Designing a minibinder for a Bacillota RNA polymerase sigma factor

Target, the sigma factor or one domain of it: MTVTEYLEQIKTARQEVEYCRRKIDELHDMAMRISGCSFEEHNSPNRQTEARFVKYLDEIEEMKTELEQKREKHMALELEITHTLMSLPDPQERQVLELIFLHGLTTQETAKQMLLSTATVKRRKADALIELEKMLHDEPQ

Starting binder: SDELRRLAVRITRLYIERKPGADVNDPATRKRIRSATSITLAIPGDDDDEPTEEEIEDIVRRLL

Modelled complex:
Amino acid sequence: MTVTEYLEQIKTARQEVEYCRRKIDELHDMAMRISGCSFEEHNSPNRQTEARFVKYLDEIEEMKTELEQKREKHMALELEITHTLMSLPDPQERQVLELIFLHGLTTQETAKQMLLSTATVKRRKADALIELEKMLHDEPQ
Amino acid sequence: SDELRRLAVRITRLYIERKPGADVNDPATRKRIRSATSITLAIPGDDDDEPTEEEIEDIVRRLL
């Protein structure tokens, strides 16, 4: 696993949490529309509508379980990556990777926050990635 | 992707030029070339900037 792939794991985990949250909200809205559209007074209860409502509730419960698992994975990755970044000796290298990968900032946003040029941020990013690659793949040349 | 492949070829060529007789089929060497390629693509981030030849040569020198 390359250092870039290692760091990108947190972005994937965050996206999976966000997907689960959005899916739950979508399913909840669908269930609420069925509930708000209650059966017409002149019609018998629709068995198909009731089945769809129950299906949405079941899917919500499954997705809540999955959301919790994805949150735990995201938190575990966040802690692991934070610990790995702390092994970098240069504070600017640590901060650049933290802002870009853990906080999801762009290069321009990172430069603004650190009061550095974008060229300097890119140089610090390259230095940090190279140092991490050497540390994670502790092999002689 | 096509961009990744082209960059890997450029990095491999630069590596061979710097170390005559290098065994590019060695699994450890191939892994380091893959890592160097990945880091080179990550440096611009969300920018449209392409890595410069000087940046690529610096990464090859420091990782390979």

No experiments stand behind these structures and outcomes; all are computed predictions.

1. Q: What is the expected effect of editing the binder's Arg34 to Tyr, Ile43 to Gln and Asp47 to Glu, relative to the baseline, the best design so far? A: Binding is likely much impaired. In the starting binder's second helix, Arg34 forms a salt bridge with the target's Glu5, and Ile43 rests against the target's Lys122 and Ala126. Asp47, in a loop, pairs with that lysine. The variant has no reliable placement, and the loss cannot be pinned on one edit.

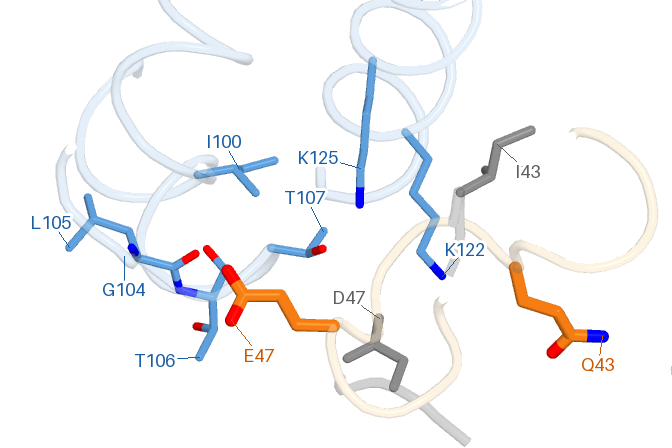
Ile43 to Gln and Asp47 to Glu, overlaid on the baseline pose near the target's Thr107, Lys122 and Lys125, with old side chains gray, new ones orange and target residues blue. These views use one predicted model apiece and draw its polar contacts as dashes; only those that persist from model to model count as bonds in the text.

2. Q: Does predicted binding survive Ile39 to Glu intact? A: No, it weakens greatly. From the binder's second helix, Ile39 packs against the target's Val3, Leu129 and Glu133. Glutamate would put a charge on a largely nonpolar patch, beside another acid, which may be why no convincing complex emerges.

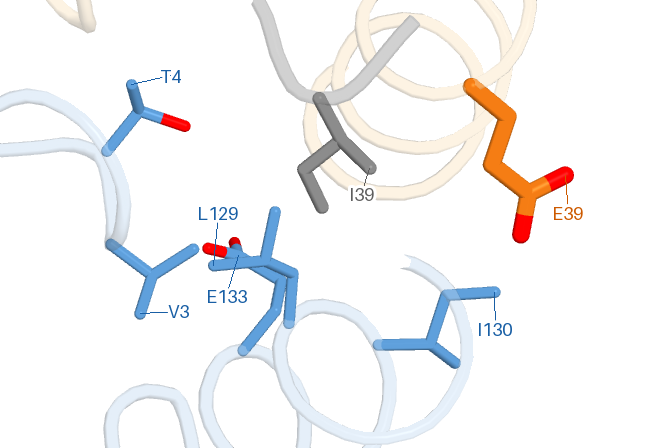
Ile39 to Glu, overlaid on the baseline pose near the target's Val3, Leu129 and Glu133.

3. Q: Is the Leu63 to Trp variant modelled to bind more tightly or more loosely than the baseline? A: More loosely. Leu63, in the binder's third helix, lies against the target's Ile130 and Glu133. Tryptophan is also hydrophobic, but its broad, rigid ring may fit poorly here, and the binder's position becomes uncertain.

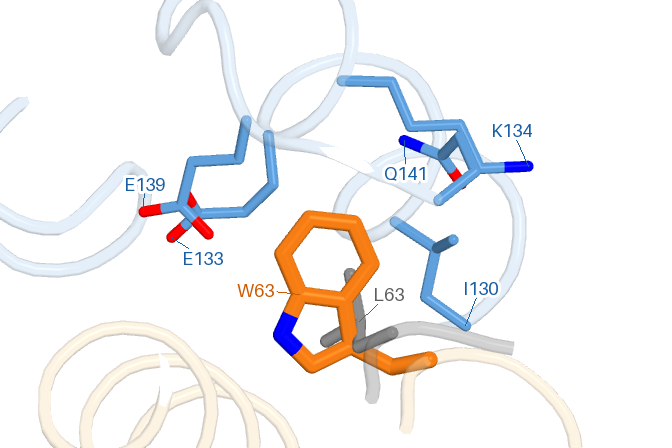
Leu63 to Trp beside the target's Ile130, Glu133 and Lys134.

4. Q: Is it true that Ile39 to Trp, Ile43 to Tyr and Arg62 to Asn would leave predicted binding unaffected? A: No, it would drop sharply. Aromatic rings replace compact side chains on the binder's contact face, while asparagine lacks the charge for Arg62's salt bridge with the target's Asp127. Crowding or the lost charge could contribute, but there is no dependable structure to tell which.

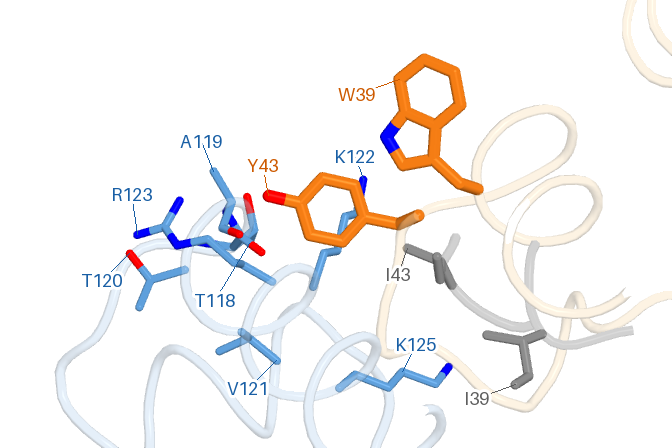
Ile39 to Trp and Ile43 to Tyr, overlaid on the baseline pose near the target's Thr118, Lys122 and Lys125.

5. Q: Does Leu63 to Asn weaken predicted binding? A: Yes, severely, and the binder no longer docks convincingly. Asparagine is near leucine in size but polar, a poor cover for the target's Ile130. Together with step 3, this suggests that both shape and nonpolar character matter here.

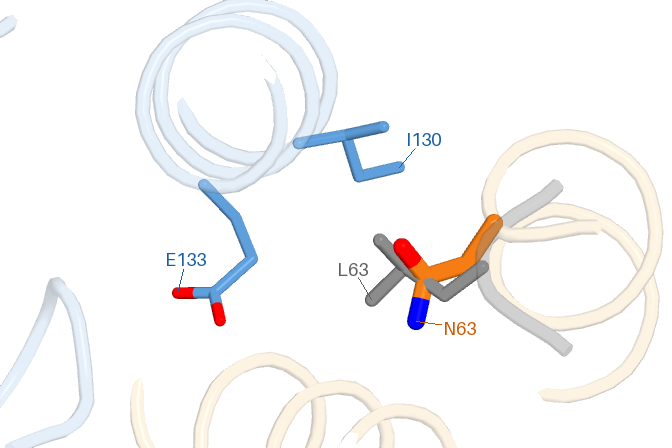
Leu63 to Asn beside the target's Ile130 and Glu133.

6. Q: What is expected of Ser35 to Ala, Ala42 to Trp and Leu63 to Asn, relative to the baseline? A: Binding is likely far weaker, with no trustworthy pose. Alanine cannot make Ser35's hydrogen bond to the target's Glu133, and tryptophan adds bulk where Ala42 makes a backbone hydrogen bond with the target's Lys125. Since Leu63 to Asn is very costly alone, this step says little about the other edits.

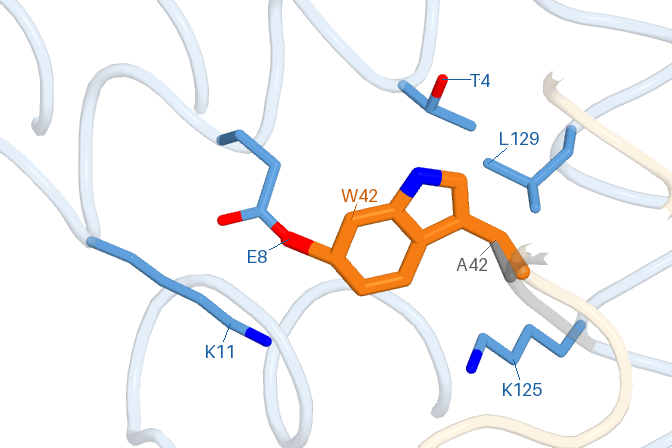
Ala42 to Trp near the target's Thr4, Glu8, Lys125 and Leu129.

7. Q: Does modelled binding survive Ile43 to Met, Pro44 to Val and Asp49 to Leu? A: No, it falls steeply. The binder's loop residue Asp49 forms a salt bridge with the target's Lys122, which leucine cannot do. Ile43 packs against that lysine, and Pro44 only grazes it but may shape the end of the second helix. The variant's placement is too uncertain to separate these effects.

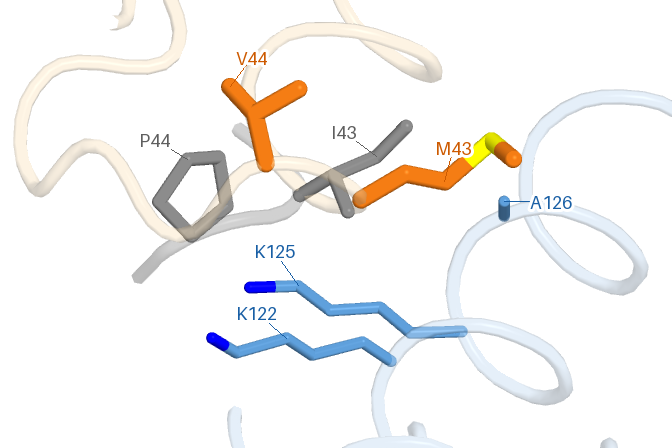
Ile43 to Met and Pro44 to Val, overlaid on the baseline pose near the target's Lys122, Lys125 and Ala126.

8. Q: Would you tell me whether Ile39 to Arg is predicted to bind more tightly or more loosely? A: Much more loosely. Arginine might in principle pair with the target's Glu133, yet no credible complex results. Both charges now fare badly here, suggesting that the target's Val3 and Leu129 need a nonpolar partner.

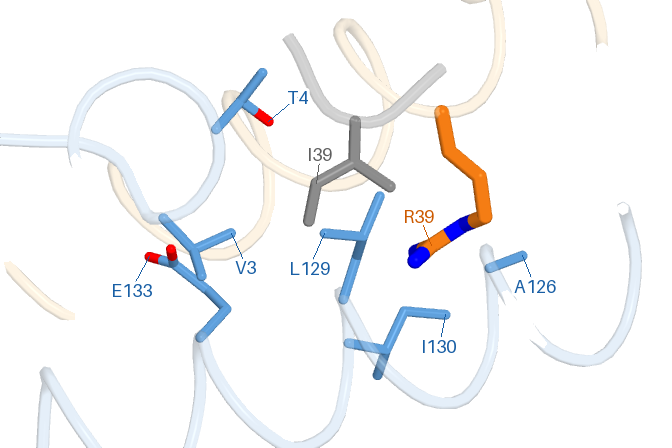
Ile39 to Arg, overlaid on the baseline pose near the target's Val3, Leu129 and Glu133.

9. Q: Is it true that Leu64 to Ala would leave predicted binding unaffected? A: Yes, essentially. The binder's last residue only brushes the target's Gln141, and alanine makes no lasting contact. Ile39 also loses its packing on the target's Val3 and Glu133, and Leu63 on the target's Ile130, without evident cost. The edit is not kept.

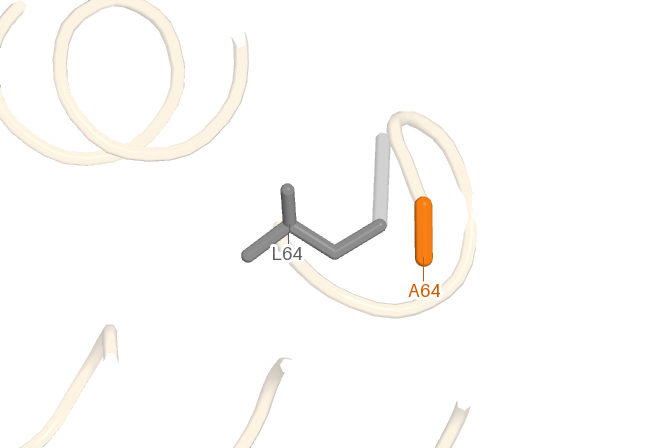
Leu64 to Ala, with no target residue close enough to draw.

10. Q: Do Arg34 to Ala and Ile39 to Arg weaken computed binding? A: Yes, greatly, leaving the binder without a reliable position. Alanine gives up Arg34's salt bridge to the target's Glu5 and its packing on the target's Thr2. However, Ile39 to Arg already does heavy damage alone, so Arg34's own worth remains open.

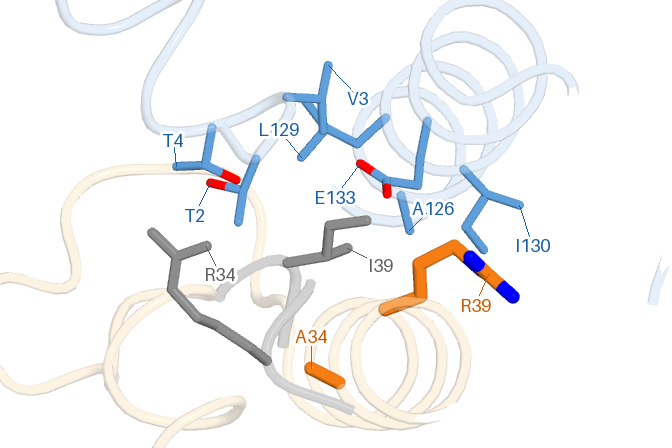
Ile39 to Arg and Arg34 to Ala, overlaid on the baseline pose near the target's Thr2, Val3, Leu129 and Glu133.

11. Q: What binding outcome is expected from Ile59 to Thr? A: It is likely comparable to the baseline. Ile59, in the binder's third helix, just skims the target's Ile130, so the smaller, more polar threonine probably sacrifices little in losing that touch. Arg34 also stops packing on the target's Thr2. The starting design remains the baseline.

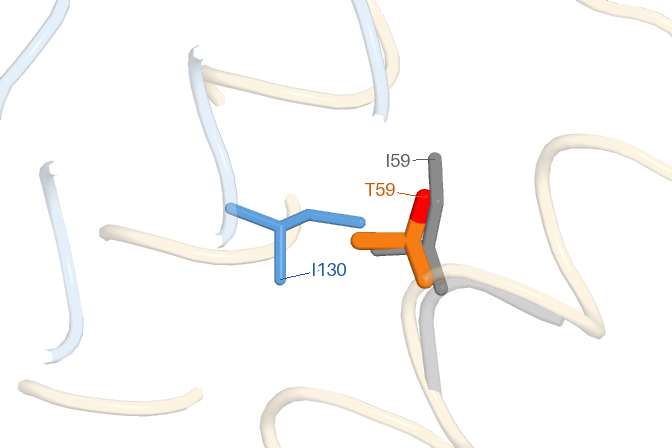
Ile59 to Thr near the target's Ile130.

12. Q: Does predicted binding survive Lys31 to Arg intact? A: Yes, and it improves. Lys31, in the binder's second helix, hardly reaches the target's His137. Arginine packs against that histidine and forms a salt bridge with the target's Glu133, though Ile39 loses contact with that glutamate. The charge is unchanged, so the gain probably comes from the reach and flat shape of the guanidinium group. This variant becomes the baseline.

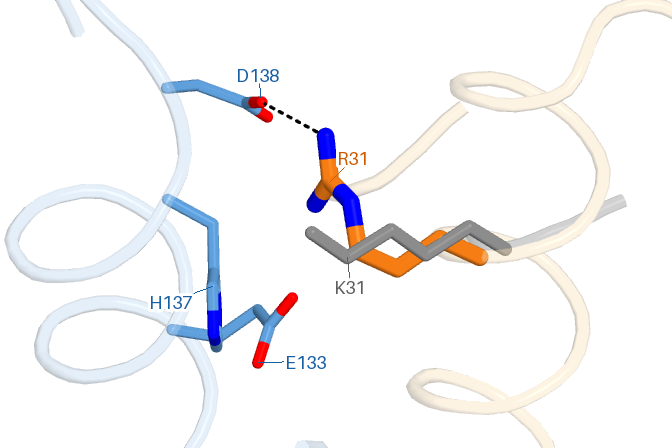
Lys31 to Arg beside the target's Glu133 and His137.

13. Q: With Leu14 to Ile and Glu57 to Arg, is the binder modelled to hold more tightly or more loosely? A: More tightly than the baseline. Neither position, in the binder's first and third helices respectively, steadily touches the target before or after. Arg32 gains a salt bridge with the target's Glu139, but the contacts do not explain how these edits bring that about. Both are carried forward.

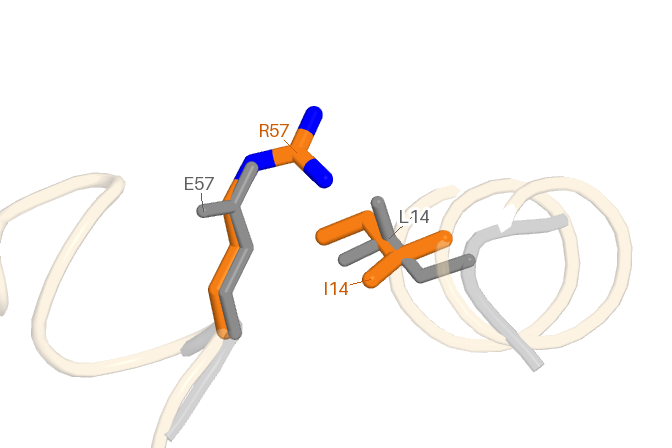
Leu14 to Ile and Glu57 to Arg, with no target residue close enough to draw.

14. Q: Is it true that Arg18 to Leu, Ser38 to Gln and Ala42 to Asp would leave predicted binding unaffected? A: No, it would rise greatly. In the binder's second helix, Ser38 hydrogen-bonds to the target's Thr4; the longer glutamine bonds instead to the target's Thr2 and Glu5 and packs against both, as well as Thr4. Asp42 keeps the backbone hydrogen bond with the target's Lys125 and adds a salt bridge to it, despite sitting near the target's like-charged Glu8. Position 18, in the first helix, makes no steady contact either way. In the binder's loop, Asp46 gains packing on the target's Thr107, while Asp47 loses packing on the target's Lys122. The new polar contacts plausibly help, though no edit is tested alone. All three enter the baseline.

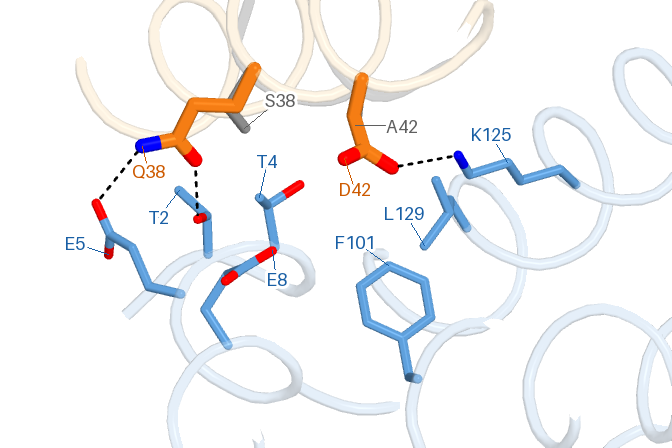
Ser38 to Gln and Ala42 to Asp among the target's Thr2, Thr4, Glu5, Glu8 and Lys125.

15. Q: Do Arg31 to Thr and Ile39 to Leu weaken predicted binding? A: Yes, by a wide margin. In the baseline, Arg31 pairs with the target's Glu133 and Glu139 and rests on its His137; short, neutral threonine merely grazes the target's Met1 and Thr2. Leu39 keeps the target's Leu129 but loses its Val3. Further along, Ile43 leaves the target's Lys122 and Pro44 loses a backbone hydrogen bond to the target's Thr107. Step 12 makes the missing arginine a likely cause, but leucine may share the blame.

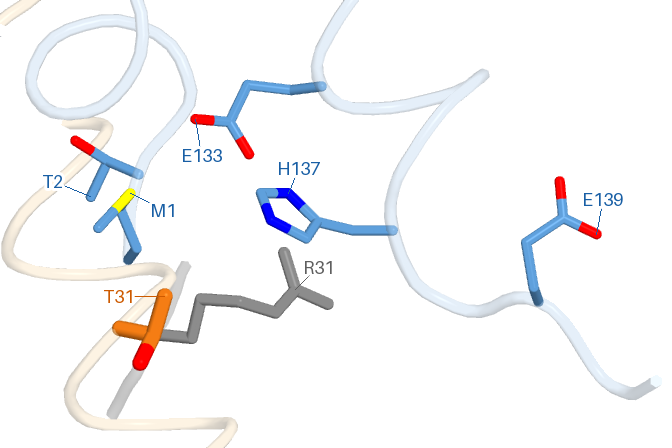
Arg31 to Thr near the target's Met1, Thr2, Glu133, His137 and Glu139.

16. Q: What is expected of Arg62 to Gln and Leu63 to Val, relative to the baseline? A: Binding is likely much impaired, and the pose is unresolved. Both binder residues pack on the target's Ile130. Glutamine cannot keep Arg62's salt bridge to the target's Asp127, and valine is shorter than leucine, so either edit could loosen the third helix's grip.

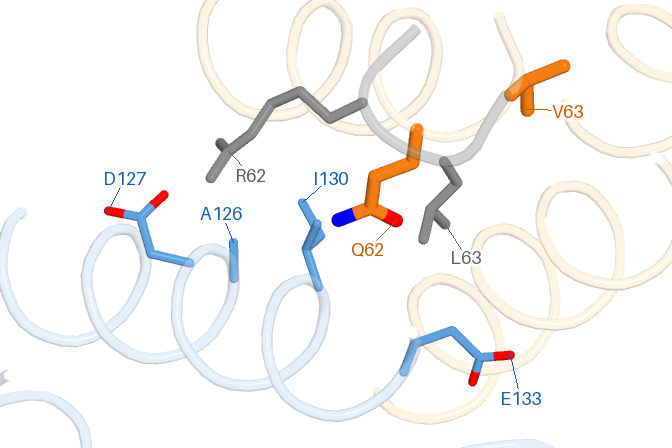
Arg62 to Gln and Leu63 to Val, overlaid on the baseline pose near the target's Asp127, Ile130 and Glu133.

17. Q: Does modelled binding survive Asp42 to Trp, Asp47 to Thr and Leu63 to Lys? A: No, it weakens drastically. The edits remove the acids that pair with the target's Lys125 and Lys122 and place a charge by its Ile130. Any of these could account for the lack of a dependable complex.

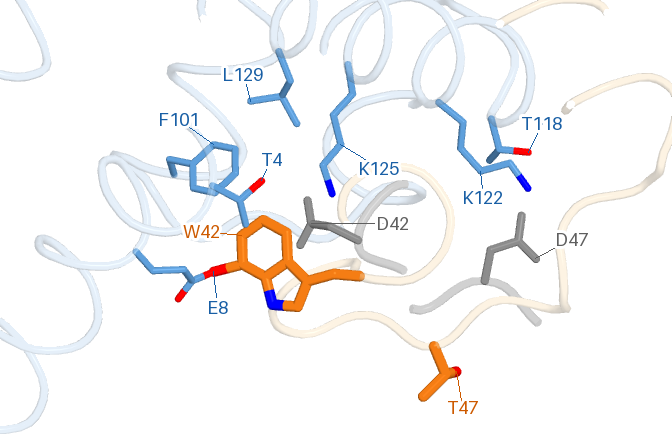
Asp42 to Trp and Asp47 to Thr near the target's Glu8, Lys122 and Lys125.

The best design is the baseline from step 14, which carries Leu14 to Ile, Arg18 to Leu, Lys31 to Arg, Ser38 to Gln, Ala42 to Asp and Glu57 to Arg. It has a confidently modelled interface and is predicted to bind far better than the start.

Final binder: SDELRRLAVRITRIYIELKPGADVNDPATRRRIRSATQITLDIPGDDDDEPTEEEIRDIVRRLL

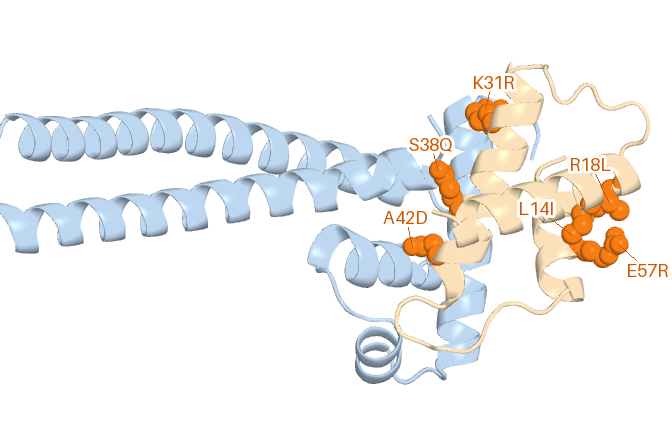
The final complex, with the target pale blue, the binder pale orange and side chains that differ from the start as orange spheres.

The predictions favor a binder whose second and third helices present a medium-sized aliphatic core: Ile39 against the target's Val3 and Leu129, and Leu63 against its Ile130. Ile43 extends this to the target's Lys122 and Ala126, though it is never edited alone.

Around that core, they favor complementary charges. The clearest case is the binder's Arg31, which reaches the target's Glu133, His137 and Glu139. The best design also sets Arg32, Arg34 and Arg62 against the target's Glu139, Glu5 and Asp127, and Asp42 and Asp47 against its Lys125 and Lys122. Hydrogen bonds run from the binder's Gln38 to the target's Thr2 and Glu5, from Ser35 to the target's Glu133, and from Asp46 to the target's Thr107. Except for Arg31, these charged and polar residues are supported only by modelled contacts or combined edits.

The predictions argue against either charge at binder position 39, and against a polar or bulky aromatic side chain at 63. Removing the charge at 31 or 62, or placing tryptophan at 42, also looks risky, though only in combined edits. Positions 59 and 64 tolerate the smaller side chains tried, without predicted gain.